Substitutions in a nanobody directed at glycine cleavage system H protein

Target, glycine cleavage system H protein from Pancrustacea: MAFKYSDKHEWVKLEGNVGTIGITHYAQDALGDVVFAQLPDVGTVIGSQDECGALESVKAASELFSPVSGKVVEKNSAVEESPGLINQSCYDKGWLFKLELADASELEKLMDEKTYEDFCKTDAH

Starting nanobody (VHH): QVQLQESGGGLVQAGGSLRLSCTTSGFTFGISKMSWFRQAPGEEREFVGAIRLKSGITYYADSVKGRFTISRDNAKNTFYLQMNSLKTEDTAVYYCAAVLRRSGFGRPPVGEYYWGQGTQVTVSS

In silico complex, binder last:
């Protein structure tokens, strides 16, 4: 299953109608050591590109946005307890939350890996 | 130039309350988020809580949730940290920090903090 990427540096991995959401290596590297994560609660209904949480380091902050619309069915409590898991394993153990997708066609608007890599090159000013 | 100034720190008995203030000035584009951090001697700076200015949403570290409240004065550039049911482990220098409203795009999903000078809070048993 290939990841899809947003211009907010979030990734989505779809399994059935459930999307797992996290941030990319590019984003976690820019943020530095994460000391706090606020993830959306189970049951929250989120629209595509809605602000839904926050990540904090001692040098910077990042707002979380959802790349797709849906209802939160799971959040990664391990990340809330040990936010550095995001830095250690942003594509695997450091996932943030899972949504039951409202509209799977929204994934068609997101970037594939190659397009996202190119986006990061132009984003680095 | 951006300036942040904390005030209201002091000595208080465990179980007591204090109200910290953060006065801000010198912003061209305004503030997008105001956060409070604290640092005890020999420890790293710890996230306490934040307010997102556009939405008004607040969030807090687990260690202070339910005891601390962040608010703002709508008429002034002043933010508050109300600290209730204080414990000796709350003893620290408290810092306010601001993320400026971004005027552009194309950066990683992080905003750099601008820091105040800090105010000492000492909780005695």
């Amino acid at each position: 299953m290939a990841f899809k990427y947003s211009d907010k540096h979030e990734w989505v991995k779809l399994e059935g109608n459930v999307g797992t959401i996290g941030i990319t290596h590019y984003a976690q590297d820019a943020l530095g050591d994460v000391v706090f994560a606020q993830l959306p609660d189970v049951g929250t209904v989120i629209g595509s590109q809605d602000e839904c949480g926050a990540l904090e380091s001692v040098k910077a902050a990042s707002e979380l946005f959802s790349p797709v619309s849906g209802k939160v069915v799971e959040k990664n409590s391990a990340v809330e307890e040990s936010p550095g898991l995001i830095n250690q394993s942003c594509y695997d153990k450091g996932w943030l939350f899972k949504l039951e997708l409202a509209d799977a066609s929204e994934l068609e608007k997101l970037m594939d890996e190659k397009t996202y890599e190119d986006f990061c090159k132009t984003d680095a000013h | 130039q951006v300036q942040l100034q904390e005030s209201g720190g002091g000595l208080v008995q465990a179980g007591g309350s204090l109200r910290l203030s953060c006065t801000t000035s010198g912003f061209t584009f305004g503030i997008s988020k105001m956060s409070w951090f604290r640092q005890a001697p020999g420890e790293e700076r710890e996230f306490v809580g934040a307010i997102r200015l556009k939405s008004g949403i607040t969030y807090y570290a687990d260690s202070v949730k339910g005891r601390f409240t962040i608010s703002r004065d709508n008429a002034k550039n002043t933010f508050y940290l109300q600290m209730n049911s204080l414990k000796t482990e709350d003893t620290a220098v408290y810092y306010c920090a601001a993320v400026l409203r971004r005027s552009g795009f194309g950066r990683p999903p992080v905003g750099e903090y601008y820091w105040g000078q800090g105010t000492q809070v000492t909780v005695s048993s």

The site combines acidic and nonpolar surfaces. Binder Lys33 (CDR1) and Arg52 (CDR2) form salt bridges within a target cluster of Glu51, Glu56 and Glu63, while binder Phe47 and Tyr59 lie against target Phe36 on a strand. CDR3 follows the target backbone from Lys59 to Ala61 and reaches helical Ala30 and Leu31. The binder's framework residues Phe37 and Trp115 meet target Val58 in a loop.

Residues are numbered sequentially along each chain, not by an antibody scheme, and all substitutions are in the binder. Structures and outcomes alike come from computation rather than experiment.

(1) Glu112Phe replaces a CDR3 residue that only grazes target Lys59. The substitution is predicted to make the binder stickier toward the target, and this variant becomes the working design. Phe112 rests against target Lys59 and Ala60, and binder Pro109 gains contact with target Tyr26. The ring probably covers the nonpolar parts of this loop better than a carboxylate can.

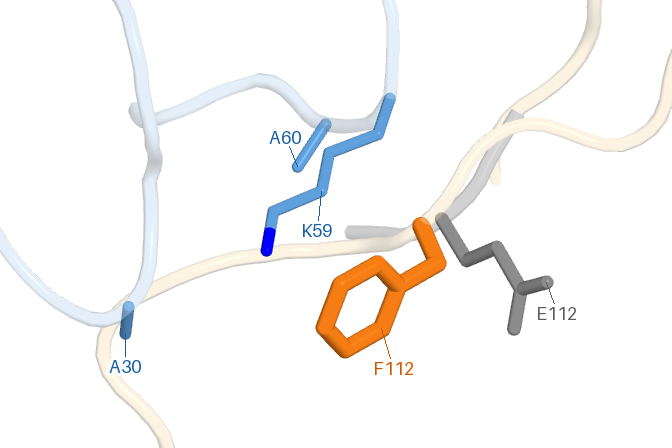
Glu112Phe near target Ala30, Lys59 and Ala60, with the old side chain gray, the new one orange and target residues blue. Only one of the repeated predictions is pictured each time, with dashes for its possible hydrogen bonds; the text follows the consensus of the predictions, so the two can differ.

(2) Lys33Tyr changes the residue that forms salt bridges with target Glu56 and Glu63. Predicted binding deteriorates, so Lys33 stays. The variant cannot be placed reliably on the target. A likely cause is that neutral tyrosine cannot replace a positive charge shared between two carboxylates.

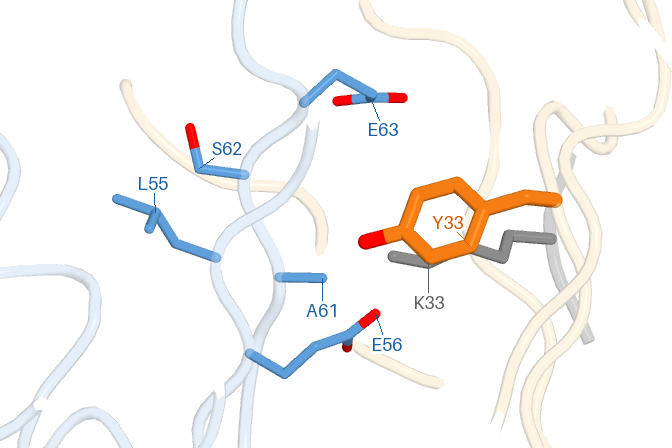
Lys33Tyr with target Glu56, Glu63 and neighboring residues.

(3) Ser35Arg lengthens a CDR1 side chain in marginal contact with target Glu56. With this substitution, modelled binding weakens sharply, and serine is retained. No dependable bound structure emerges. Although the charge suits a glutamate, arginine may be too large for the available space.

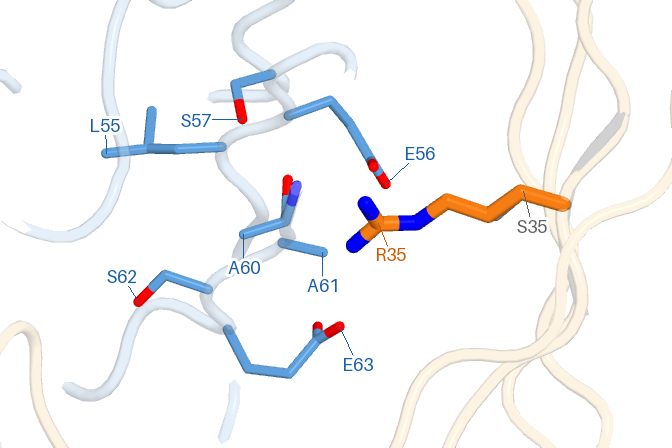
Ser35Arg laid onto the earlier design's pose, with target Glu56, Ser57, Ala60 and Ala61.

(4) Ser35Lys puts a slimmer cation at the same position beside target Glu56. The variant's predicted affinity is far lower than that of the working design, and it is dropped. Its position on the target is also uncertain, which is consistent with too little room for a long side chain.

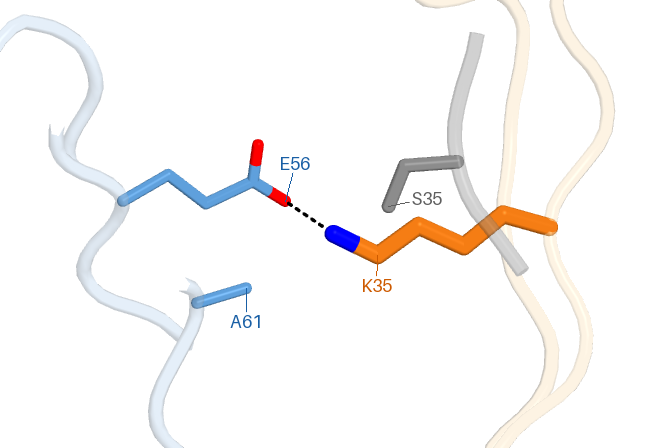
Ser35Lys with target Glu56 and Ala61.

(5) Gly111Ser adds a side chain where CDR3 makes a backbone-to-backbone hydrogen bond with target Ala61. The computed effect on binding is about neutral, and glycine stays. Serine preserves the bond, presumably because it involves only main-chain atoms and a small side chain can be accommodated.

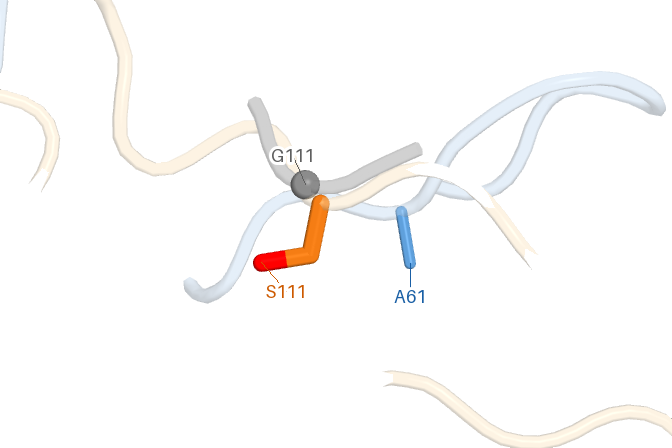
Gly111Ser with target Ala61.

(6) Ser32Asp introduces an acid at a CDR1 position with no persistent target contact. It renders the binder much stickier in the prediction and joins the working design. Asp32 lies close to target Glu63, a pairing of like charges that would ordinarily repel. The contacts do not explain the gain.

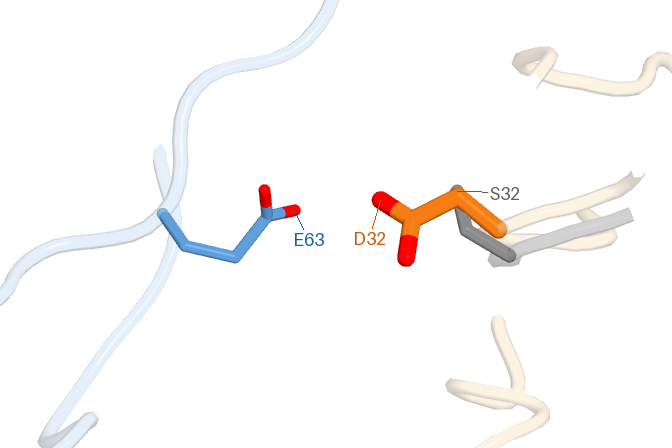
Ser32Asp with target Glu63.

(7) Ile57Lys and Val110Leu are made together. Ile57 in CDR2 brushes target Glu51, and Val110 in CDR3 sits against target Ala30, Leu31 and Ala60. Predicted binding deteriorates greatly, and neither is kept. Lys57 hydrogen-bonds to the backbone of target Glu51 and Leu110 keeps the valine's partners, but binder Pro109 loses its packing with target His9, Tyr26 and Ala27. The larger leucine may displace its neighbor, although the two effects cannot be separated.

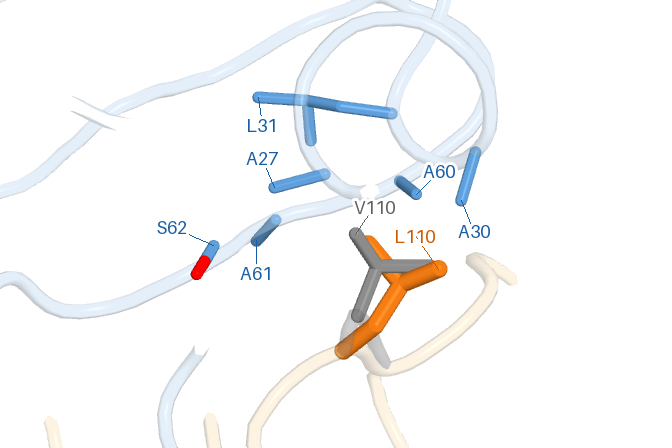
Val110Leu with target Ala27, Ala30, Leu31 and Ala60.

(8) Asp32Tyr removes the acid near target Glu63, while Pro108Ser replaces a CDR3 residue that scarcely reaches target His9. With this pair, computed binding weakens markedly, and both are discarded. Tyr32 hydrogen-bonds to target Glu51 and Glu63, and Ser108 remains peripheral. Binder Pro109 trades target His9, Tyr26 and Ala27 for Lys8 and Phe65. Losing a rigid proline may rearrange CDR3, but the loss of Asp32 could matter as much.

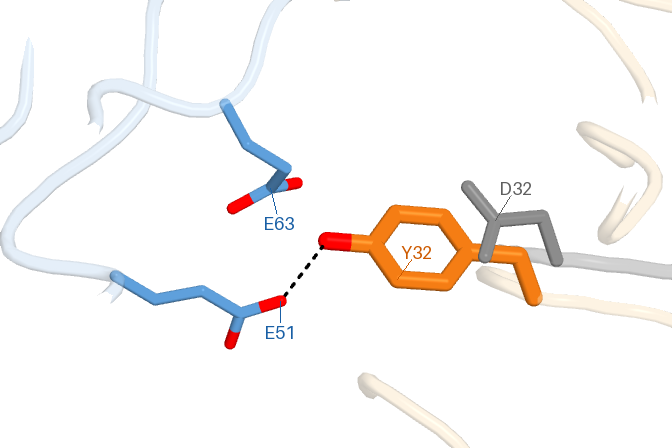
Asp32Tyr with target Glu51 and Glu63.

(9) Phe105Gly and Tyr113His both alter CDR3. Phe105 has no lasting target contact, whereas Tyr113 hydrogen-bonds to target Glu56 and the Lys59 backbone and lies along Lys59 to Ala61. The variant's expected affinity is higher than that of the working design, and both substitutions are carried forward. His113 keeps those bonds and adds others to the backbone of target Ser57 and Val58. Binder Ser35 now bonds to target Glu56, binder Ile57 packs against target Glu51, and binder Tyr59 bonds to the backbone of target Gly53. The compact polar ring plausibly fits the loop more closely, though neither substitution is tested alone.

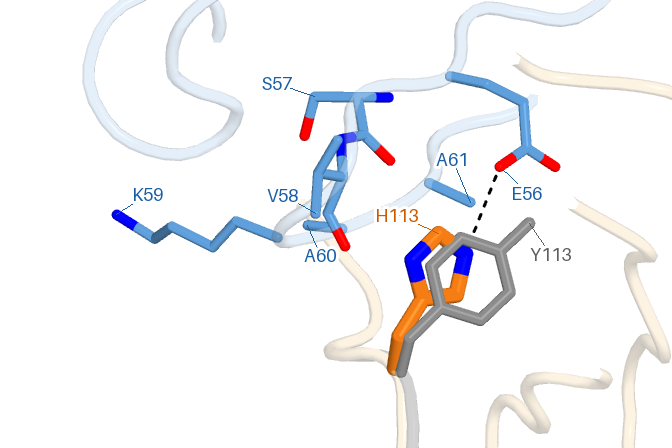
Tyr113His with target Glu56 through Ala61.

(10) Ile57Tyr replaces the branched side chain now resting on target Glu51. The predicted effect is strongly unfavorable for binding, so isoleucine remains. Tyr57 merely skims target Gln38. Binder Lys33 loses its salt bridge to target Glu63, binder Ser35 loses its bond to target Glu56, and binder Tyr59 switches its hydrogen bond from target Glu51 to Glu56. The bulky ring appears to disturb the whole network around the acidic cluster.

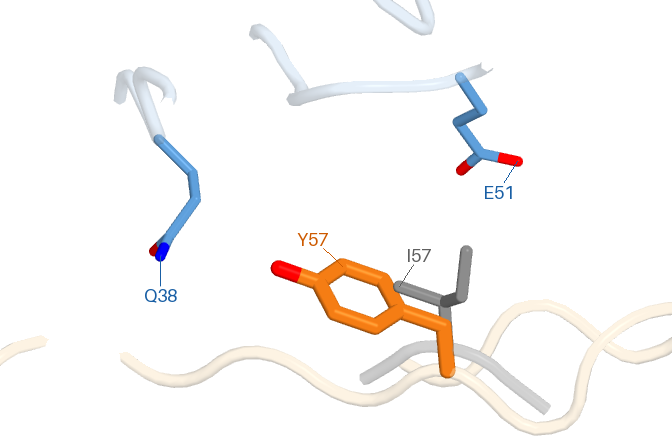
Ile57Tyr with target Gln38 and Glu51.

(11) Ser35Leu replaces the serine that hydrogen-bonds to target Glu56. The modelled binder becomes far less sticky, and the substitution is not kept. Leu35 hardly contacts that glutamate, and binder Ile57 and Tyr59 lose their interactions with target Glu51. Together with the arginine and lysine variants, this suggests that larger side chains fit poorly here, whether charged or nonpolar.

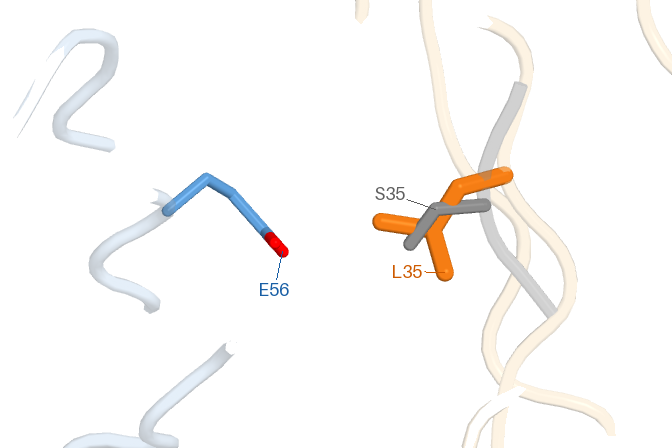
Ser35Leu with target Glu56.

(12) Arg52His changes the CDR2 residue that lies against target Glu51 and Glu63 and forms salt bridges with both. Binding is predicted to deteriorate, and arginine stays. His52 still touches both glutamates and hydrogen-bonds to Glu51, but the salt bridges disappear. A shorter, mostly neutral side chain probably complements the acids less well, even though binder Asp32 is no longer close to target Glu63.

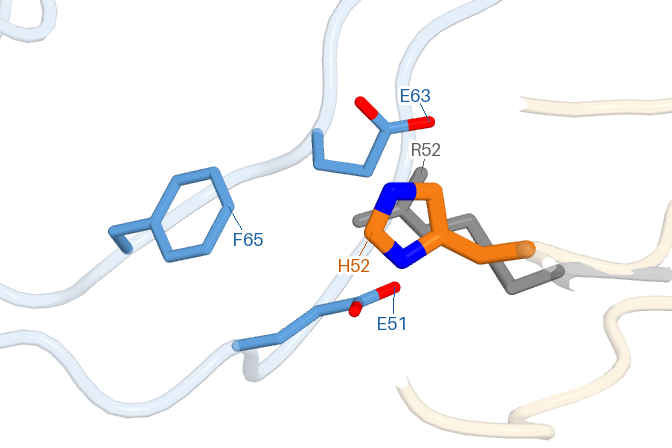
Arg52His with target Glu51, Glu63 and Phe65.

(13) Ala50Val enlarges a CDR2 residue at the fringe of target Glu56, and Arg52Lys exchanges the cation bridging target Glu51 and Glu63. With both, predicted binding weakens severely, leaving the working design unchanged. Val50 gains no real contact, and Lys52 pairs only with target Glu51. Binder Lys33 also loses its salt bridge to target Glu56. Lysine may not span two acids as arginine does here, or valine may crowd the network.

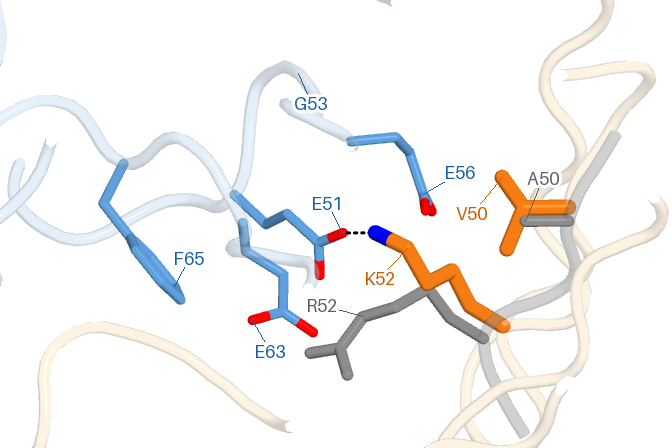
Arg52Lys and Ala50Val with target Glu51, Glu56 and Glu63.

(14) Tyr59Thr shortens a CDR2 residue that covers target Phe36, Gln38, Gly53 and Ala54 and hydrogen-bonds to Glu51 and the Gly53 backbone. Computed affinity falls far below that of the working design, so tyrosine is retained. The variant has no trustworthy binding geometry. Threonine is probably too short to cover this strand surface.

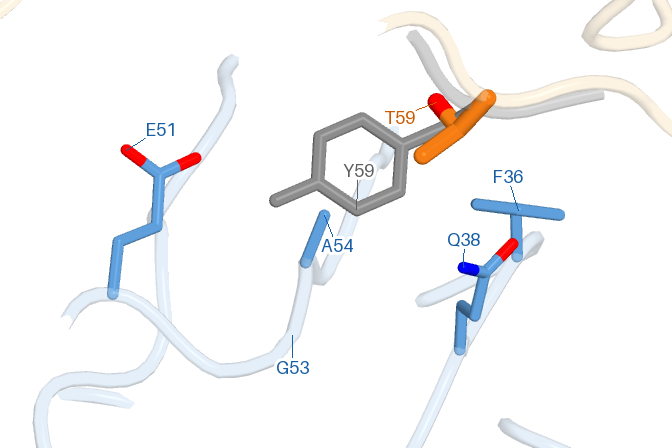
Tyr59Thr laid onto the earlier design's pose, with target Phe36, Gln38, Glu51, Gly53 and Ala54.

(15) Pro108Ala replaces a residue in faint contact with target His9 and Asp123. The effect on predicted binding is roughly neutral, and proline stays. Ala108 makes a hydrogen bond through its backbone to target Asp123. The proline ring thus seems dispensable in this design, which argues against lost rigidity as the sole explanation for variant 8.

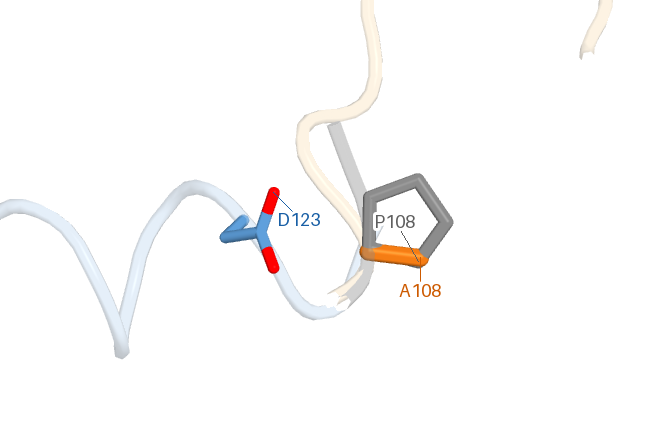
Pro108Ala with target Asp123.

(16) Tyr59Asn puts a small amide in place of the ring lying across target Phe36, Gln38, Gly53 and Ala54. It is predicted to leave the binder much less sticky and is set aside. The bound arrangement is again uncertain. Asparagine and threonine can both form hydrogen bonds, so the missing property is likely the reach and broad surface of tyrosine.

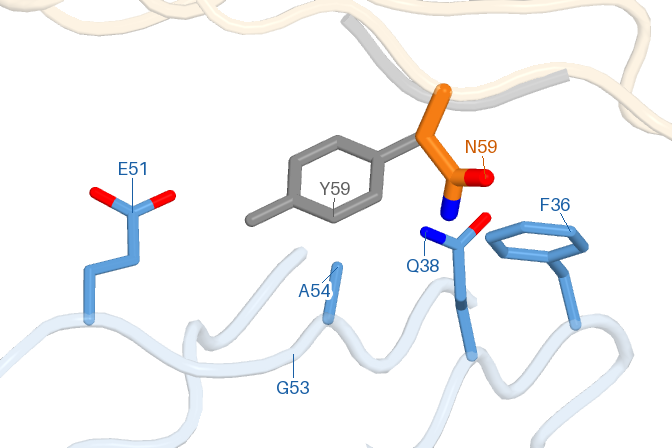
Tyr59Asn laid onto the earlier design's pose, with target Phe36, Gln38, Glu51, Gly53 and Ala54.

(17) Ser35Arg and His113Val replace two hydrogen-bond partners of target Glu56, with His113 also bonding to the target backbone from Ser57 to Lys59. Modelled binding deteriorates steeply, and neither is adopted. Arg35 forms a salt bridge with target Glu56 and bonds to the backbone of Ser57, Val58 and Ala60. Val113 still touches target Lys59 and Ala60 but makes none of the histidine's hydrogen bonds. Binder Phe37 loses packing with target Ser57, as do binder Arg52 and Ile57 with target Glu51. Valine may make room for arginine, but the new bonds apparently do not offset these losses.

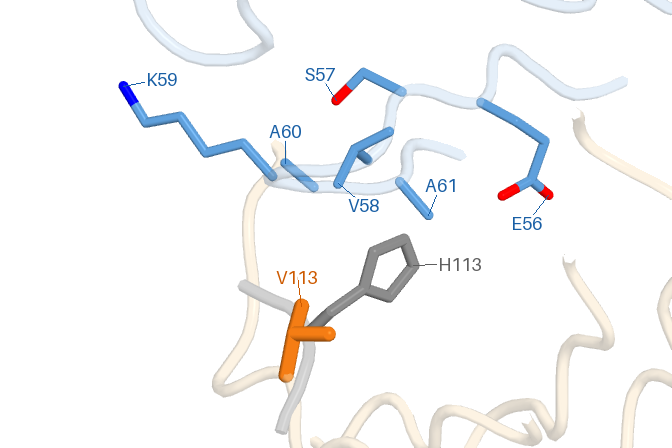
His113Val with target Glu56 through Ala61.

The best design overall carries Ser32Asp, Phe105Gly, Glu112Phe and Tyr113His. It has a confidently modelled interface and is predicted to bind far better than the starting nanobody.

Final sequence: QVQLQESGGGLVQAGGSLRLSCTTSGFTFGIDKMSWFRQAPGEEREFVGAIRLKSGITYYADSVKGRFTISRDNAKNTFYLQMNSLKTEDTAVYYCAAVLRRSGGGRPPVGFHYWGQGTQVTVSS

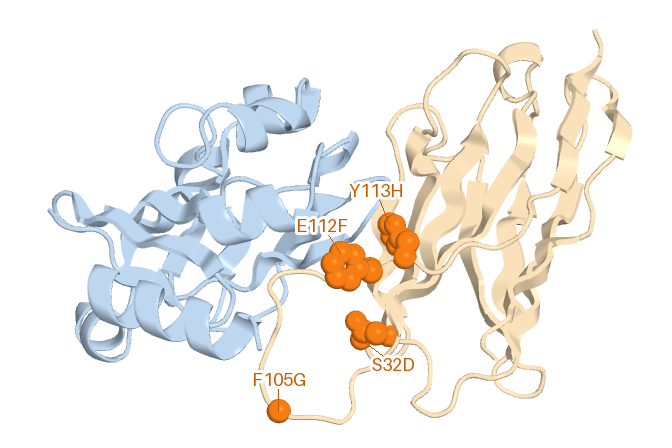
The final complex, with the target pale blue, the binder pale orange and side chains that differ from the start as orange spheres.

For this target, the predictions favor binder Lys33 and Arg52 against the acidic cluster, a small serine at position 35 beside target Glu56, isoleucine at 57 and a broad tyrosine ring at 59. In CDR3 they favor Phe112 against the target loop and His113, tested only with Gly105, bonding to that loop's backbone. Binder Pro109 and Val110 supply nonpolar contact with the target helix, while the unvaried framework residues Phe37, Arg45 and Trp115 surround target Val58. Binder Asp32 is strongly favored for reasons the contacts do not reveal, and Ala108 and Ser111 are tolerated. The predictions disfavor removing the cations at binder positions 33 and 52, adding bulk at 35 or 57, and shortening 59. New hydrogen bonds appear to offer little when they come at the expense of existing packing and salt bridges.